# Mutating a nanobody against a DUF448 protein

The target is a DUF448 domain-containing protein from a Clostridiales bacterium: MTGKKVPMRTCIACRACKEKKDLLRIVKTNEGIVPDASGKLSGRGAYVCYDSVCVAKMKKTKALNRAFSCDVPESVYDGIEEAIKSENKS

The starting nanobody, and first reference, is: QVQLQESGGGLVQPGGSLRLSCAASGLPFSFYKFGWFRQAPGKEREFVAMITSLRLRADYADSVKGRFTISRDNGKNTVYLQMDSLKPEDTAVYYCAARSLSGKYPIEGQVDISWGQGTQVTVSS

Predicted structure:
């Protein structure tokens, strides 16, 4: 094994393996399920590409419900979807 | 709804520095894009800086590039504006702004801009 390497994670939608920094981390916290841009929030993380296609697939398949073993409100999926669109607009 | 409270304004000499803070509540902070705007007397409110929610990308008005830095701390629900090399032309009331997302979390299908009360920054010798 070489020394320290960049952490890799798998997109829950397309299953591509990418560097952790290239994926959006979503965390279940006591206050709700939220994106974790800084990576500093405590909790179980799920990862998805910064790609509207992957986010749409995640929403359609309810992938976060399975990842967090709970009923994830539609507003969480919609909020992430809109945040992705906002990132691509100025 | 979103509540924004600015602080950190004041009087400084040219070349000085100030750090503005914007405490946000009543929102799922991590979903919101945040910005700073300013309004000098007799002028329209103008864009200063913004920071995105997911990639933390920052954009700046040309007049402040290289001098101002926007940042956010999602753990503290706070947005910052570090202002260095201040000039008399930077004198204004500075407003924090949050752009609501159109999804159901927090608000489906609607884009709103929420504003703070403003904090005065005065750069004078």
């Amino acid at each position: 094994m070489t020394g320290k390497k960049v952490p890799m994670r798998t997109c829950i939608a397309c299953r591509a393996c990418k560097e952790k920094k290239d994926l959006l981390r979503i965390v279940k916290t006591n206050e709700g399920i939220v994106p974790d841009a800084s990576g500093k929030l405590s909790g179980r993380g799920a990862y998805v590409c910064y790609d509207s296609v992957c986010v749409a697939k995640m929403k359609k398949t309810k992938a976060l419900n399975r990842a967090f073993s709970c009923d994830v409100p539609e507003s969480v999926y919609d909020g992430i979807e809109e945040a992705i669109k906002s990132e691509n607009k100025s | 709804q979103v509540q924004l409270q600015e602080s950190g304004g004041g009087l400084v000499q040219p070349g000085g520095s100030l750090r503005l803070s914007c405490a946000a509540s009543g929102l799922p902070f991590s979903f919101y894009k945040f910005g700073w705007f300013r309004q000098a007397p007799g002028k329209e409110r103008e864009f200063v800086a913004m920071i995105t929610s997911l990639r933390l990308r920052a954009d700046y008005a040309d007049s402040v590039k290289g001098r101002f830095t926007i940042s956010r701390d999602n753990g503290k629900n706070t947005v910052y504006l570090q202002m260095d090399s201040l000039k008399p032309e930077d004198t204004a009331v500075y407003y924090c702004a949050a752009r609501s997302l159109s999804g159901k979390y927090p608000i489906e299908g609607q884009v709103d801009i929420s504003w703070g009360q403003g904090t005065q920054v005065t750069v004078s010798s």

The target's site combines helical residues from V76 to E87, strand residues L24 and I33 to P35, and loop residues including A37, Y50 and K89. Numbering runs sequentially along each chain, without an antibody scheme. All structures and binding effects here are computer predictions, not laboratory measurements. Mutations are always in the nanobody, and each mutant is compared with the reference, the best design so far.

## S102→L, Q110→G

What happens when CDR3's S102, which hydrogen-bonds to target E82, becomes leucine, and the noncontacting Q110 becomes glycine?

Predicted binding is weaker. L102 only grazes target S75 and G79, and losing the hydrogen bond may contribute.

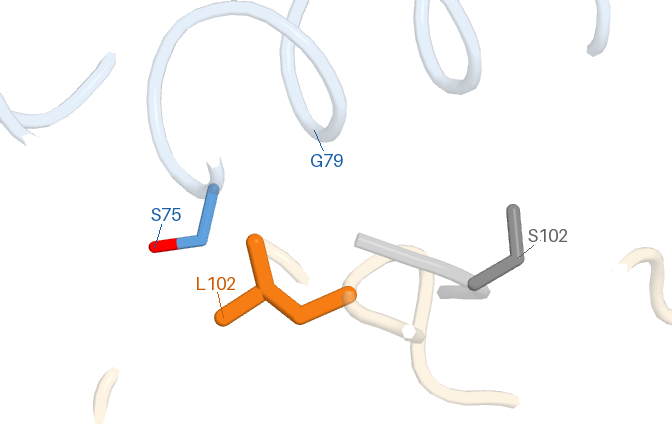
S102→L near target S75 and G79, with the old side chain gray, the new one orange and target residues blue. The close-ups each come from a single predicted structure, whose polar contacts are dashed; only those that persist from model to model count as bonds in the text.

## L54→I, R57→S, L101→I, S102→N

CDR2's L54 nestles among target L24, P35, A83, I84 and E87, while R57 hydrogen-bonds to the target backbone. L101 brushes the helix and S102 bonds to target E82. How does replacing all four fare?

The mutant scores below the reference. Both isoleucines pack against the target, but S57 loses contact and N102 hardly reaches E82. Their lost hydrogen bonds are plausible causes.

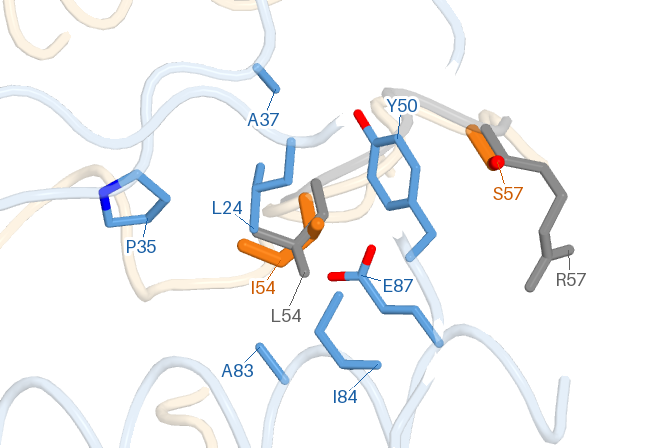
L54→I and R57→S with target L24, P35, Y50, I84 and E87.

## K33→E

CDR1's K33 hydrogen-bonds to target S86. What does reversing its charge do?

The mutation is computed to be unfavorable, although E33 keeps that bond. A negative charge may sit poorly near a helix bearing target E82 and E87.

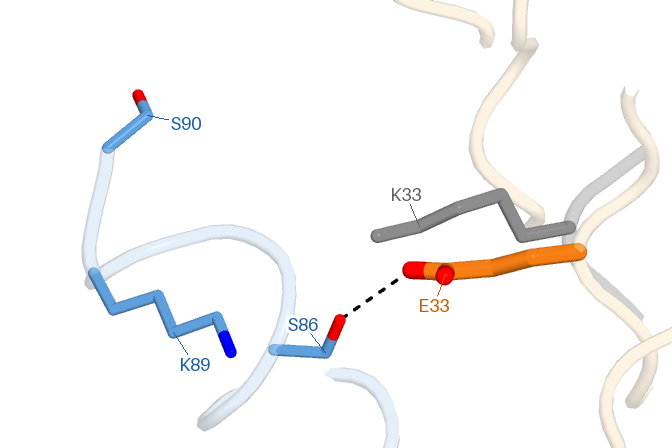
K33→E beside target S86, K89 and S90.

## S102→K, G103→D, Y105→S, E108→R

In CDR3, S102 bonds to target E82, G103 and Y105 skim the helix, and E108 makes no lasting contact. What comes of redistributing the loop's charges?

Predicted binding weakens. K102 merely grazes E82, forming no salt bridge, and the other three make no stable contact. The missing serine bond may again matter.

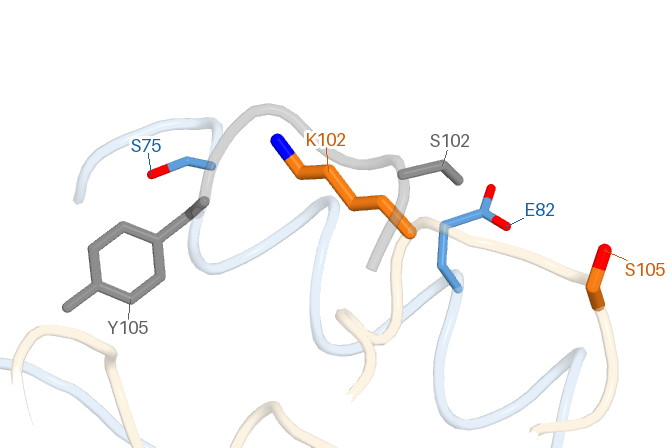
Y105→S and S102→K near target S75 and E82.

## F31→I, T52→D, L56→Y, Y105→H

F31 rests on target V34, P35, G79 and I80, and T52 hydrogen-bonds to target E87. L56 lies against target A37, and Y105 brushes the helix. How do these substitutions compare?

They score below the reference, and the pose shifts. Y56 adds target S38, but I31 loses V34 and I80, and D52 puts a negative charge beside E87. Reduced packing and repulsion could both contribute.

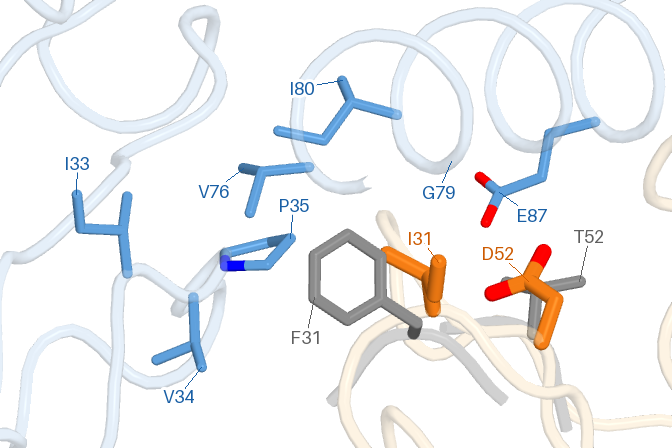
F31→I and T52→D with target V34, P35, I80 and E87.

## L101→I

L101 lightly contacts target G79, E82 and A83. What does its isomer do on its own?

Predicted binding is weaker. I101 packs against E82, and nanobody F31 and S53 gain contacts, so the contacts do not explain the decline.

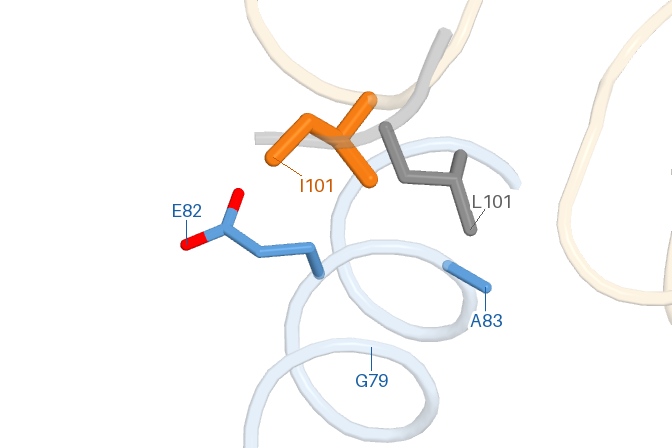
L101→I facing target G79, E82 and A83.

## P28→V, S30→A, R55→G, Y105→S

P28 has no lasting contact, S30 bonds to the backbone of target P35, R55 leans on target Y50 and E87, and Y105 skims the helix. What follows from these swaps?

Predicted binding is stronger, and this mutant becomes the reference. A30 packs on target V34 and P35, V28 grazes V34, and S105 makes no contact. G55 scarcely touches E87, but neighboring L56 now reaches Y50 and E87, while S53 and L54 lose backbone bonds to E87. Glycine may let CDR2 resettle, though no mutation's share is isolated.

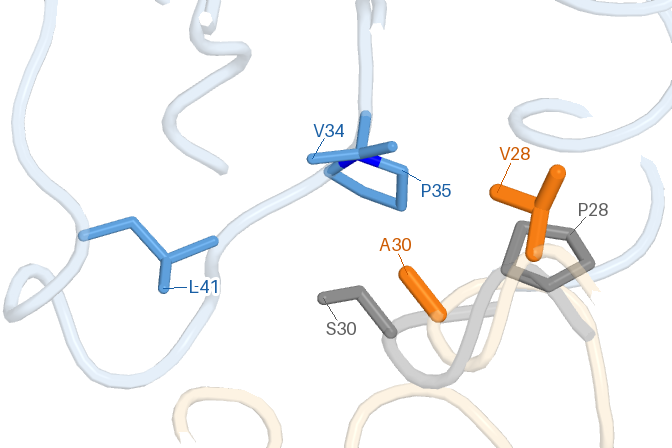
S30→A and P28→V near target V34, P35 and L41.

## L101→V

In the new reference, L101 packs against target E82 and A83. How does a shorter side chain fare?

Valine is computed to be favorable and is carried forward. It touches the same residues, so its smaller size may simply fit the helix better. Isoleucine, which scored lower in the earlier background, shares valine's branching but keeps leucine's bulk.

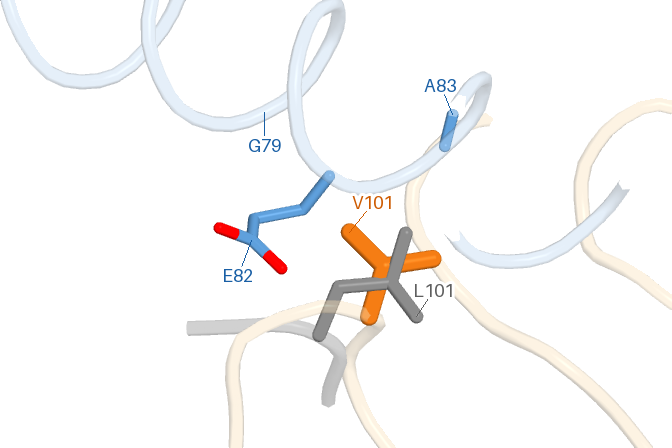
L101→V against target G79, E82 and A83.

## A30→S, K33→R, L54→R, G55→A

A30 covers target V34 and P35, and L54 fills its largely hydrophobic pocket. K33 and G55 just brush target S86 and E87, respectively. What if all four grow?

Predicted binding is far weaker, with no reliable pose from which to read contacts. Forcing charged arginine into the leucine's pocket is the likeliest problem, but it is not tested alone.

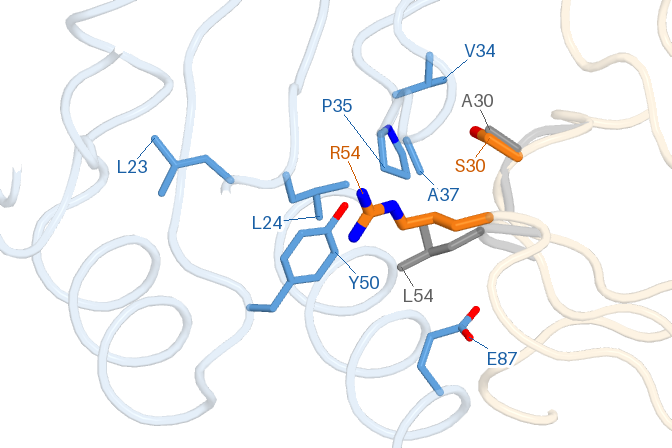
L54→R and A30→S laid onto the earlier pose, with target L24, V34, P35 and Y50.

## F31→I, T52→K, L56→R, R57→H

F31 bridges the target's strand and helix, while T52, L56 and R57 all engage target E87. What results from exchanging them together?

The mutant scores far below the reference, and its placement is uncertain. Even with new positive charges available for E87, replacing so many fitted side chains probably costs too much.

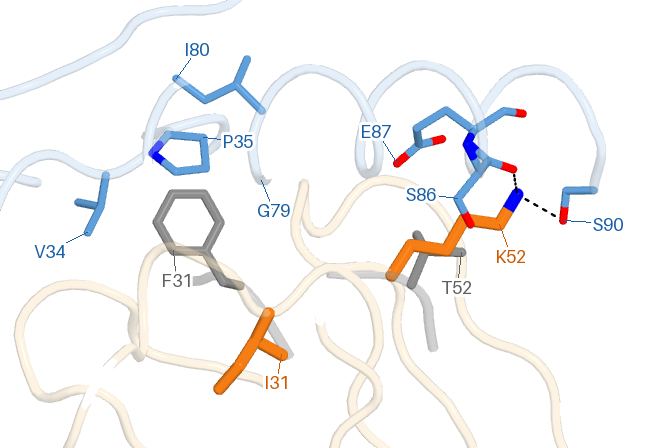
F31→I and T52→K with target V34, P35, I80 and E87.

## A30→G, S100→D, S102→K, G103→P

A30 sits on target V34 and P35, S102 rests against target E82, and S100 and G103 lack stable contacts. What does this combination do?

It is computed to be unfavorable. K102 and P103 pack on the helix, but V101 loses E82 and G30 only skims V34 and P35. Removing alanine's methyl group may be part of the cost.

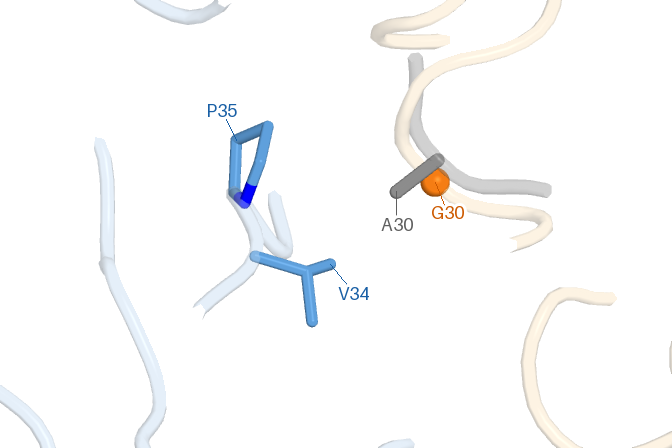
A30→G beside target V34 and P35.

## S53→A, E108→R

S53 grazes target A83 and E87, and E108 has no lasting partner. What comes of dropping a hydroxyl and reversing a charge?

The pair scores above the reference and is kept. Contacts stay the same and offer no explanation. Alanine might suit the spot beside A83, or arginine might complement the acidic helix from a distance, although E108→R also appeared in a lower-scoring mutant.

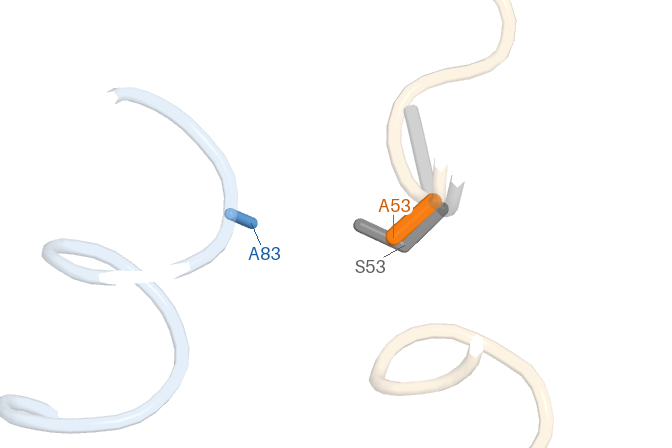
S53→A next to target A83.

## S102→L, V111→L

S102 now only brushes target E82, and V111 makes no contact. How does leucine do at both positions?

Predicted binding is essentially unchanged, so the reference stays. L102 packs on target D78 and G79, while V101 loses target A83. Unlike in the starting design, serine has no hydrogen bond to give up.

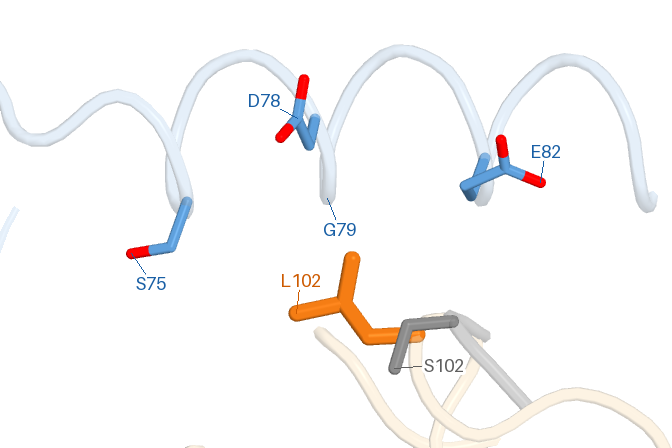
S102→L with target S75, D78, G79 and E82.

## S102→L, P106→A

And if the lightly touching S102 becomes leucine while the noncontacting P106 becomes alanine?

This mutant scores level with the reference and is not kept. L102 again meets target D78 and G79, so that extra packing seems to add little.

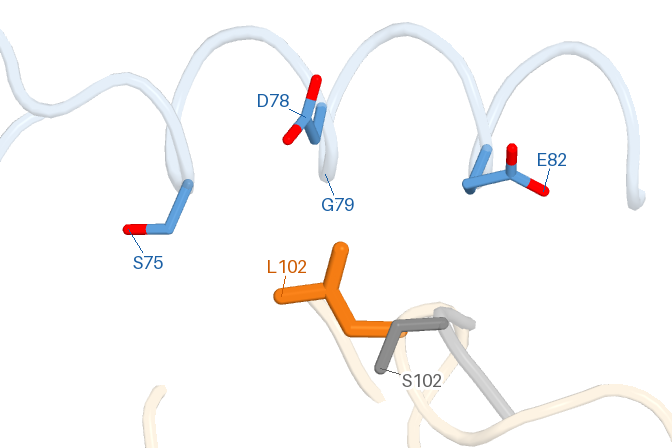
S102→L, from the mutant with P106→A, near target D78, G79 and E82.

## R99→Q

R99 has no stable target contact. Does its charge matter?

The mutation is computed to be about neutral and is left out. Q99 also stays clear of the target. Nanobody K33 comes near the like-charged target K89, without evident cost.

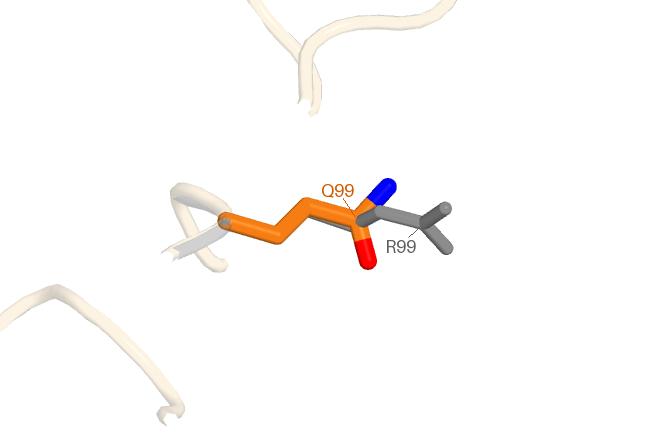
R99→Q, with no target residue close enough to draw.

## A30→G, K33→R

A30 packs on target V34 and P35, and K33 grazes target S86. What happens when one shrinks and the other grows?

Predicted binding is weaker. G30 just brushes P35, and R33 loses contact. Both mutants with G30 point toward a useful methyl group here, though neither isolates it.

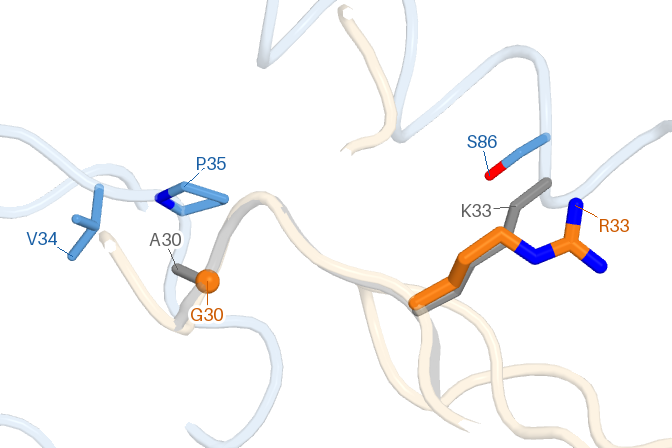
A30→G and K33→R with target V34, P35 and S86.

## The final design

The best design carries P28→V, S30→A, S53→A, R55→G, L101→V, Y105→S and E108→R. It scores far above the start, with a confidently modelled interface.

Its sequence is: QVQLQESGGGLVQPGGSLRLSCAASGLVFAFYKFGWFRQAPGKEREFVAMITALGLRADYADSVKGRFTISRDNGKNTVYLQMDSLKPEDTAVYYCAARSVSGKSPIRGQVDISWGQGTQVTVSS

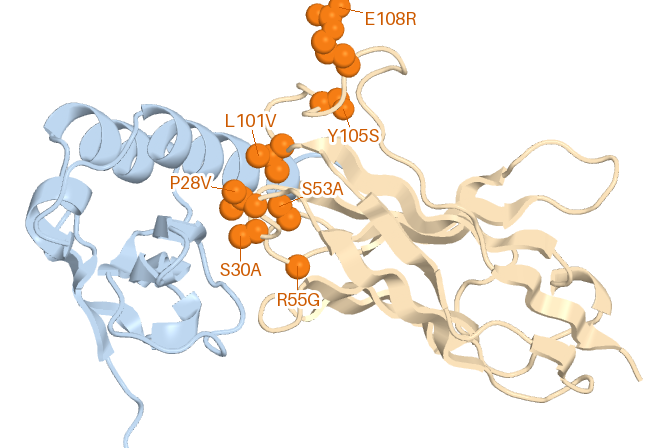
The final complex, with the target pale blue, the nanobody pale orange and mutated side chains as orange spheres.

## What does this target want from a binder?

The predictions favor a hydrophobic core: a small alanine at nanobody position 30 over target V34 and P35, aromatic F31 between strand and helix, and L54 among target L24, P35, Y50, A83 and I84. L56 extends the packing to target A37 and Y50, and a compact V101 fits against target G79, E82 and A83.

Target E87 is the polar anchor, hydrogen-bonded by the nanobody's T52 side chain and the backbones of L54 and R57. R57 also bonds to the target backbone at S86, E87 and K89.

The predictions disfavor glutamate at nanobody position 33 and isoleucine at 101. On evidence from combined mutations, they also argue against charge at 52 or 54, glycine at 30, and replacing F31 or R57.